# Designing a nanobody against a DUF4325 domain-containing protein

The starting nanobody covers a largely hydrophobic stretch of β-strands, a connecting loop and part of a neighbouring helix on the DUF4325 domain-containing protein of *Pedobacter kyungheensis*. All structures and binding effects described here are predictions, not measurements.

Target sequence: MDMRFTITVSLQGPGEKKTTYGRFCIGDDKNIAMEIFSRLSGKPENDSGFALIMEFFEEVMGLPVPCGRLYCALGELKENIAFISKEIFRIANLENKDIAPLS

Starting nanobody: QVQLQESGGGLVQPGGSLTLSCAASGYTSSINAMGWFRQAPGKENEGVAAISFRFRTITYADSVKGRFTISRDNAKDTVYLRMNSLKPEDTAIYYCASGNDVPGSPFGPWYWGQGTQVTVSS

A model of the two together, with the target as the first chain:
Amino acid sequence: MDMRFTITVSLQGPGEKKTTYGRFCIGDDKNIAMEIFSRLSGKPENDSGFALIMEFFEEVMGLPVPCGRLYCALGELKENIAFISKEIFRIANLENKDIAPLS
Amino acid sequence: QVQLQESGGGLVQPGGSLTLSCAASGYTSSINAMGWFRQAPGKENEGVAAISFRFRTITYADSVKGRFTISRDNAKDTVYLRMNSLKPEDTAIYYCASGNDVPGSPFGPWYWGQGTQVTVSS
């Protein structure tokens, strides 16, 4: 799977420090990647109390450029990770000639 | 539509410095990021540095970290690339590019400038 688009999971600490804990490679199809990110739960702005951040990056000629950001509650992060994991598996199965979908 | 004009390229000795600038014009209110990209002779394009206007973040390629600095004019619509400690492998055509919104989406097209030559040679 190409790493054109990624979603990261980070904690934002005091003084603008951010620690990235996870990275999902979601392929090279912009429309699929945008659809996945658009279905994640979270707020576009930090309105207090949120420190968990999911960011969507486009890699432009090897350079990661942020394209989206969501501030997530812990429960939202859990659901988002589960959803991303399922979508990555679904896409891999549909693109793999040797593992044909049942339908 | 956005137009980008690069300037500041030239010939410099190894270890020298140059500052590139990129002025944007047209529908510049749609710009959400700007960056510098380069193509060396016989090589593919590679990203050098980018700045996100929306998120106020800066990204560098590993090959230029610590030597190059991207910055944005306070009036916006212009970005700079200060290149220090230049090496022969930095020789390339440097392109400015902008990432733009479209209505309802931050995932619009990238526009590219015409490029400016940087040559690092003894």
């Amino acid at each position: 799977m190409d790493m054109r688009f990624t979603i990261t999971v980070s904690l934002q600490g005091p003084g603008e420090k951010k620690t990235t804990y996870g990275r999902f490679c979601i392929g090279d199809d912009k429309n699929i990647a945008m659809e996945i990110f658009s279905r994640l739960s979270g707020k576009p702005e930090n309105d207090s109390g949120f420190a968990l951040i999911m960011e969507f990056f486009e890699e432009v000629m090897g350079l990661p450029v942020p394209c989206g950001r969501l501030y997530c509650a812990l429960g939202e992060l859990k659901e988002n990770i589960a959803f991303i994991s399922k979508e990555i598996f679904r896409i891999a199965n549909l693109e793999n000639k040797d593992i044909a979908p049942l339908s | 539509q956005v137009q980008l004009q690069e300037s500041g390229g030239g010939l410099v000795q190894p270890g020298g410095s140059l500052t590139l600038s990129c002025a944007a014009s047209g529908y510049t209110s749609s710009i959400n990021a700007m960056g510098w990209f380069r193509q060396a002779p016989g090589k593919e394009n590679e990203g050098v540095a980018a700045i996100s206007f929306r998120f106020r973040t800066i990204t560098y390629a590993d090959s230029v970290k610590g030597r190059f600095t991207i910055s944005r004019d306070n009036a916006k619509d212009t970005v700079y690339l200060r290149m220090n400690s230049l090496k022969p492998e930095d020789t390339a055509i440097y392109y400015c590019a902008s990432g733009n919104d479209v209505p309802g989406s931050p995932f619009g097209p990238w526009y590219w400038g015409q490029g400016t030559q940087v040559t690092v040679s003894s």

Numbering is sequential along each chain and follows no antibody scheme. Each step mutates the parent, which is the best binder so far.

## 1. Ser52Gly + Phe55Tyr + Thr59Ile + Trp110Tyr

In CDR2, Ser52 rests on target Pro66, Phe55 lies along target Pro66 to Arg69, and Thr59 touches target Leu63 and Pro64, hydrogen-bonding to the latter's backbone. CDR3's Trp110 covers target Val60 and Val65.

The combination is predicted to weaken binding greatly. The variant cannot be placed reliably, so its contacts offer no explanation.

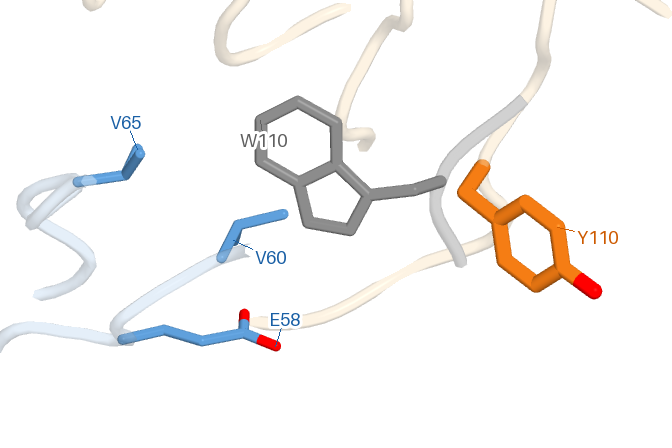
Trp110Tyr, overlaid on the parent's pose near target Glu58, Val60 and Val65, with the old side chain gray, the new one orange and target residues blue. Only one of the repeated predictions is pictured each time, with dashes for its possible hydrogen bonds; a bond that most other predictions lack is treated as absent in the text.

## 2. Phe55Val + Thr59Gly

Phe55 and Thr59 sit at opposite ends of the target segment from Leu63 to Arg69. Shrinking both is predicted to weaken binding. No dependable pose emerges, but the smaller residues probably cover less of the strand, and glycine has no hydroxyl to offer target Pro64.

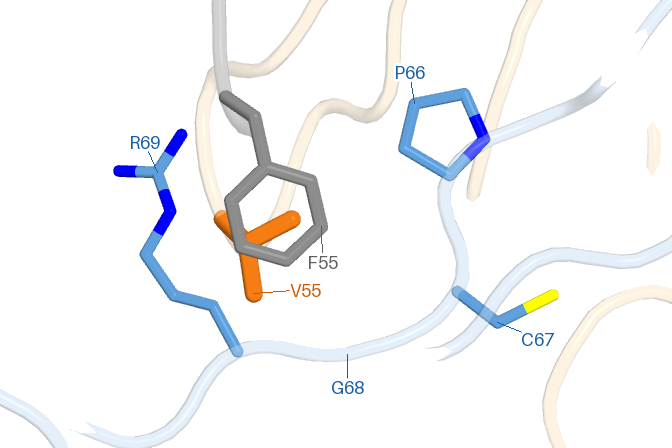
Phe55Val beside target Pro66, Cys67, Gly68 and Arg69.

## 3. Phe55Arg + Thr59Val + Phe107Leu + Gly108Tyr

The same two strand contacts change along with CDR3, where the backbones of Phe107 and Gly108 hydrogen-bond to target Lys30. Phe107 also lies against target Lys30, Met34, Phe56 and Cys67.

Much weaker binding is predicted, and the binding mode is uncertain. An arginine near target Arg69 might be repelled, though any of the mutations could contribute.

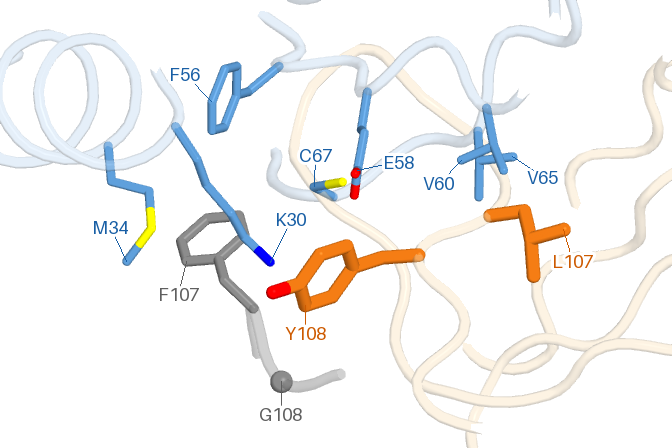
Phe107Leu + Gly108Tyr, overlaid on the parent's pose near target Lys30, Met34, Phe56 and Val60.

## 4. Arg54Ile + Phe107Met

Arg54 only grazes target Cys67, whereas Phe107 sits between the target's helix and strands. This pair is predicted to weaken binding. Ile54 finds no lasting partner and Met107 merely brushes target Lys30, suggesting that nothing replaces the ring's packing.

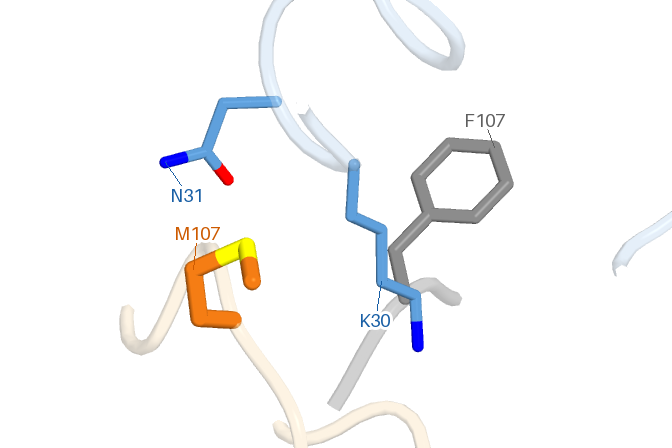
Phe107Met near target Lys30 and Asn31, with the parent overlaid on the new pose.

## 5. Arg54Ile + Phe55Asp + Thr59Ile + Phe107Tyr

Arg54, Phe55 and Thr59 line the target strand around Pro66, and Phe107 reaches the helix. The prediction is weaker binding.

Ile54 still grazes target Cys67, Asp55 forms a salt bridge with target Arg69, and Ile59 adds target Pro66 but loses its hydrogen bond. Tyr107 only skims target Lys30, Met34 and Glu58. Lost aromatic packing may outweigh the new charge pair.

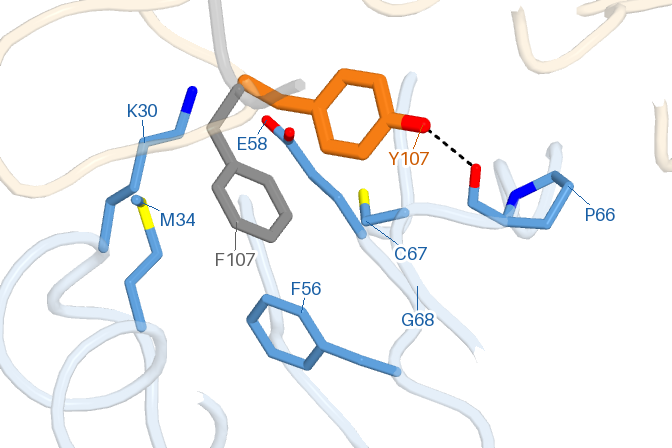
Phe107Tyr among target Lys30, Met34, Phe56, Glu58 and Cys67.

## 6. Ser29Asn + Ala33Val + Phe107Leu + Gly108Trp

In CDR1, Ser29 has no stable contact and Ala33 just reaches target Val65. Phe107 and Gly108 hold the helix at target Lys30. These mutations are predicted to strengthen binding, and the variant becomes the parent.

Trp108 keeps the backbone hydrogen bond and covers target Val60 and Val65, while Val33 meets target Val65 and Pro66. Leu107 makes little contact, and Asn29 none that persists. Binder Thr57 gains target Glu55 and Pro66 as binder Thr59 leaves target Leu63. Added hydrophobic burial at 33 and 108 plausibly more than repays the loss of Phe107.

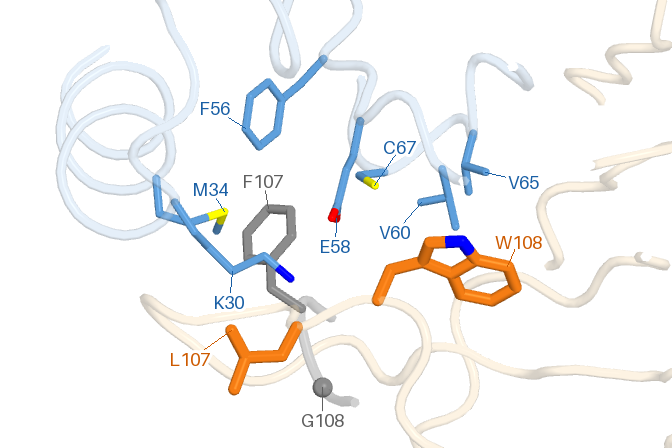
Phe107Leu + Gly108Trp with target Lys30, Met34, Val60 and Val65.

## 7. Arg56Asp + Thr57Val

Arg56 lightly touches target Arg69, while Thr57 hydrogen-bonds to target Glu55 and rests on target Pro66. Predicted binding is about the same, so the parent stays.

Asp56 remains marginal, and Val57 lies against target Phe57 and Pro66. Valine has nearly the shape of threonine, and its extra packing may offset the missing hydrogen bond.

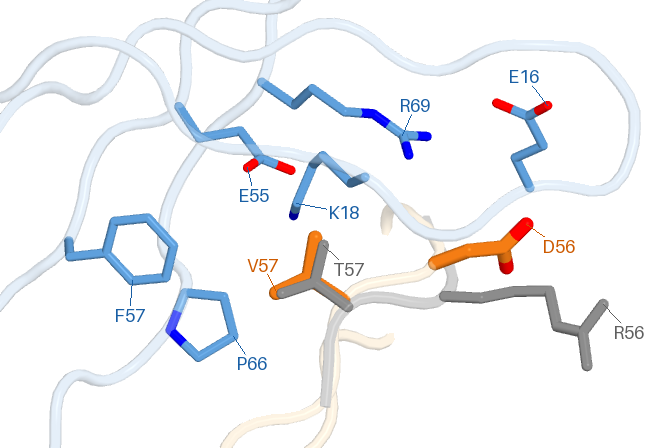
Arg56Asp + Thr57Val near target Glu55, Phe57, Pro66 and Arg69.

## 8. Phe55Asp + Thr57Tyr

In this parent, Phe55 covers target Gly68 and Arg69, and Thr57 bonds to target Glu55. Replacing them is predicted to weaken binding.

Asp55 pairs with target Arg69, and Tyr57 spreads over target Lys18, Glu55, Phe57 and Pro66 without the hydrogen bond. Stripping water from charged groups is costly, which may be why the added contacts fail to pay.

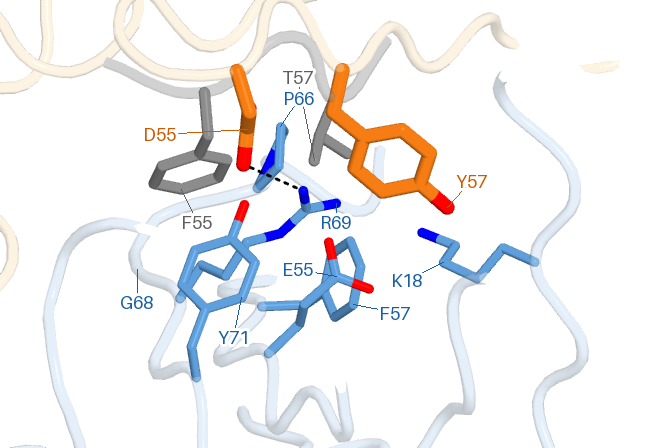
Phe55Asp + Thr57Tyr with target Lys18, Glu55, Phe57, Pro66 and Arg69.

## 9. Phe55Lys + Arg56Leu + Thr57Ile + Ser105Asn

The three CDR2 residues face target Glu55, Pro66, Gly68 and Arg69, and Ser105 grazes target Met34. Binding is predicted to weaken.

Lys55 turns to target Glu45 and the backbone of target Pro44, while Ile57 covers target Pro66, Gly68 and Arg69. Leu56 and Asn105 lack steady partners. Binder Pro106 gains target Asn31, but binder Val33 loses target Pro66. The rearranged CDR2 seems to fit the strand less well.

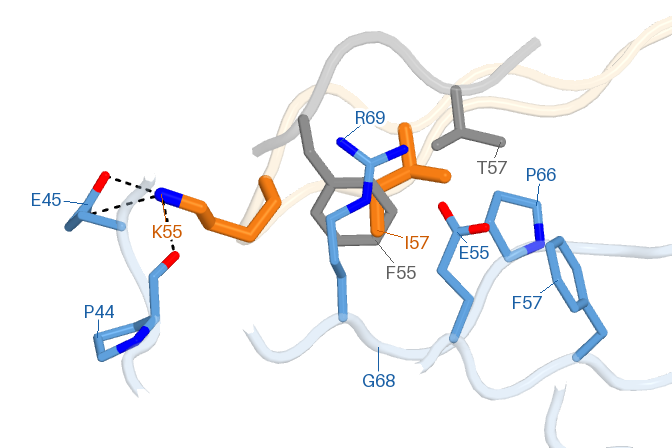
Phe55Lys + Thr57Ile with target Pro44, Glu45, Pro66 and Arg69.

## 10. Gly104Ile + Ser105Ala

Both CDR3 residues make only glancing contact with target Met34. The mutations leave predicted binding essentially unchanged and are not kept. Neither new side chain settles on the target, so these positions appear peripheral, although binder Thr57 gains a hydrogen bond to target Arg69.

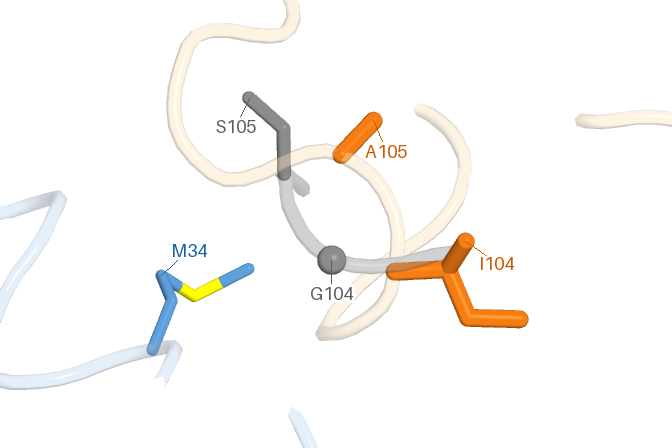
Gly104Ile + Ser105Ala near target Met34.

## 11. Ser52Ala + Pro109Glu

Ser52 sits on target Pro66, and Pro109 brushes target Val60. The pair is predicted to strengthen binding and is carried forward as the new parent.

Ala52 stays on the proline, while Glu109 has no persistent contact. Binder Phe55 regains target Pro66, binder Thr57 bonds to target Arg69, and binder Trp108 reaches target Met34. Alanine may suit the nonpolar proline ring better than serine, or removing Pro109 may let CDR3 settle. The two effects cannot be separated.

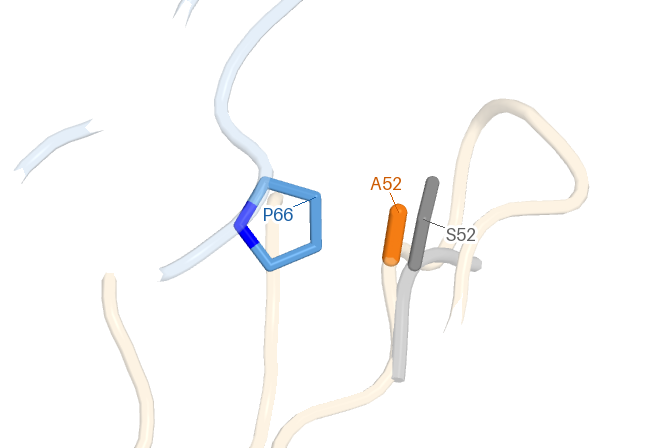
Ser52Ala against target Pro66.

## 12. Phe55Leu + Thr57Tyr

Phe55 now spans target Pro66 to Arg69. Thr57 hydrogen-bonds to target Glu55 and Arg69 and touches target Phe57 and Pro66. A large weakening of binding is predicted.

Leu55 keeps the ring's partners and adds a backbone bond to target Arg69, but Tyr57 loses both hydrogen bonds. Binder Asn32, Val33 and Ala50 lose target Cys67, Pro66 and Val65 respectively, though binder Thr59 regains target Leu63. The bulky tyrosine may compound a poorer fit at 55.

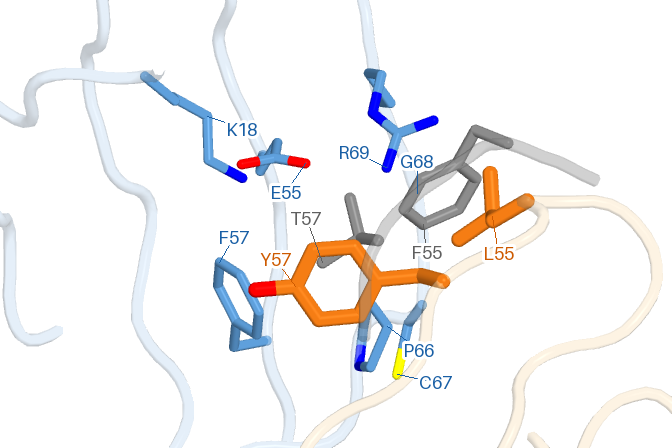
Phe55Leu + Thr57Tyr among target Glu55, Phe57, Pro66 and Arg69.

## 13. Ala52Pro + Arg56Ile

Ala52 touches target Pro66. Arg56 now makes a salt bridge with target Glu16 and a backbone hydrogen bond to target Arg69. Predicted binding hardly moves, and the parent is retained.

Pro52 keeps its partner, while Ile56 loses both polar links, which suggests they are dispensable. Other contacts shift in both directions: binder Trp110 gains target Glu58, for example, and binder Val33 loses target Pro66.

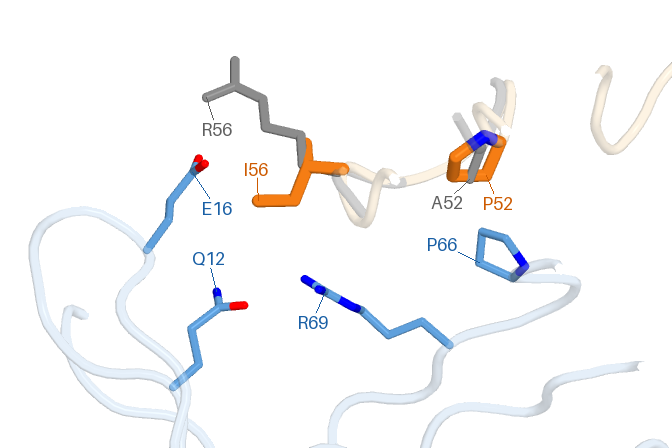
Ala52Pro + Arg56Ile with target Gln12, Glu16, Pro66 and Arg69.

## 14. Val33Gln + Phe55Ile + Arg56Asp + Thr59Ile

Val33, Phe55 and Thr59 together cover target Pro64 to Arg69, and Arg56 pairs with target Glu16. The variant is predicted to bind about as well as the parent, which stays.

Gln33 touches target Val65 and bonds to the backbone of target Pro66. Ile55 holds target Gly68 and Arg69, and Ile59 covers target Leu63, Pro64 and Pro66. Asp56 disengages, and binder Asn32 and Thr57 lose their bonds to target Cys67 and Glu55. Gains along the strand may balance these losses.

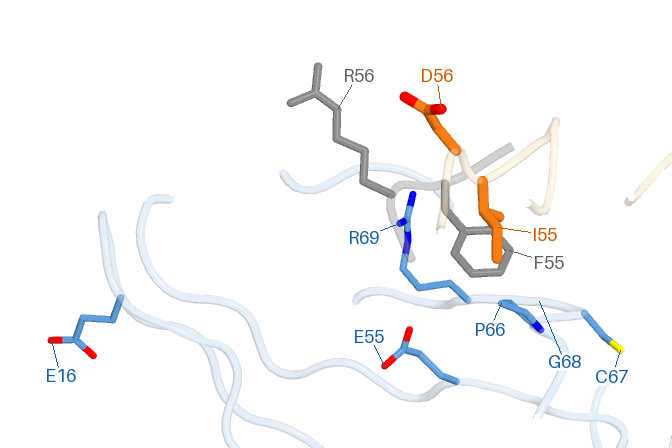
Phe55Ile + Arg56Asp near target Glu16, Pro66, Gly68 and Arg69.

## 15. Val33Lys + Arg56Tyr

Val33 lies on target Val65 and Pro66, and Arg56 links to target Glu16 and Arg69. Together the mutations are predicted to weaken binding.

Lys33 forms a salt bridge with target Glu58 but approaches the positive target Lys30. Tyr56 has no stable contact, and binder Asn32 and Thr57 again lose bonds. Since other replacements at 56 are tolerated, a charge at the nonpolar site of 33 is the likelier cause.

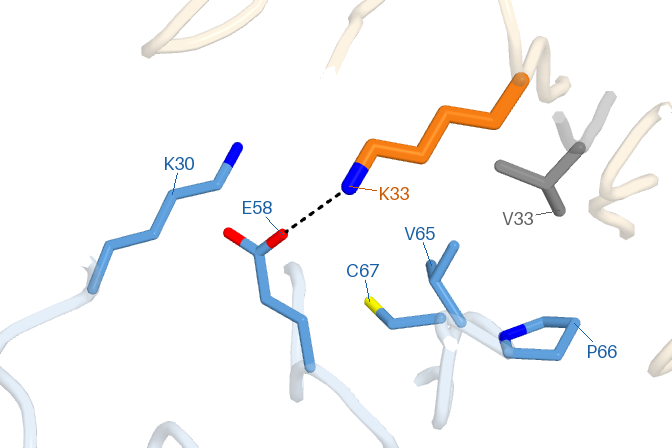
Val33Lys among target Lys30, Glu58, Val65 and Pro66.

## 16. Phe55Leu + Pro106Phe

Phe55 runs along target Pro66 to Arg69, and Pro106 leans on target Met34. The modelled result is weaker binding.

Phe106 keeps the methionine contact, and Leu55 exchanges packing on target Arg69 for a backbone bond. Binder Asn32, Val33 and Ala50 lose the same contacts as in step 12, hinting that the shared leucine shifts how the nanobody sits.

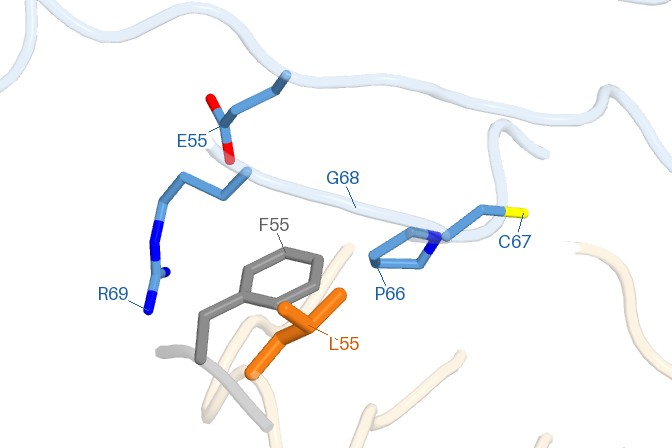
Phe55Leu beside target Glu55, Pro66, Cys67, Gly68 and Arg69.

## The final design

The best design comes from step 11 and carries Ser29Asn + Ala33Val + Ser52Ala + Phe107Leu + Gly108Trp + Pro109Glu. It is predicted to bind far more strongly than the start, with moderate confidence in the modelled interface.

Final sequence: QVQLQESGGGLVQPGGSLTLSCAASGYTNSINVMGWFRQAPGKENEGVAAIAFRFRTITYADSVKGRFTISRDNAKDTVYLRMNSLKPEDTAIYYCASGNDVPGSPLWEWYWGQGTQVTVSS

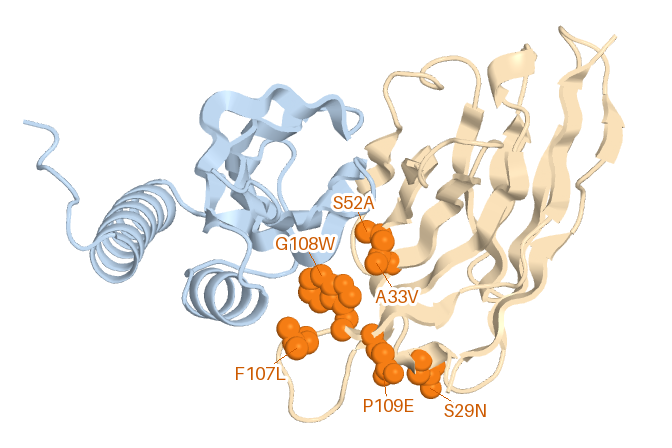
The final complex, with the target pale blue, the binder pale orange and side chains that differ from the start as orange spheres.

## What this target wants from a binder

The predictions favor nonpolar cover over target Val60 to Pro66. Binder Phe37, Trp110 and Trp112 supply aromatic surfaces, while the compact Val33, Ala50 and Ala52 fit against target Val65 and Pro66. Binder Asn32, Gly47 and Thr59 add hydrogen bonds to the target backbone.

Toward the helix, the favored CDR3 has tryptophan at 108, reaching target Lys30, Met34, Phe56, Glu58 and Cys67. In CDR2, the predictions favor phenylalanine at 55 and a small branched residue, threonine or valine, at 57. Binder positions 56, 104 and 105 appear more forgiving.

The predictions argue against a charge at binder position 55, lysine at 33, tyrosine at 57, and removing Phe107 without replacing its packing. New salt bridges at 33 or 55 never accompany a predicted gain. Because every step combines mutations, these preferences for individual positions remain inferences.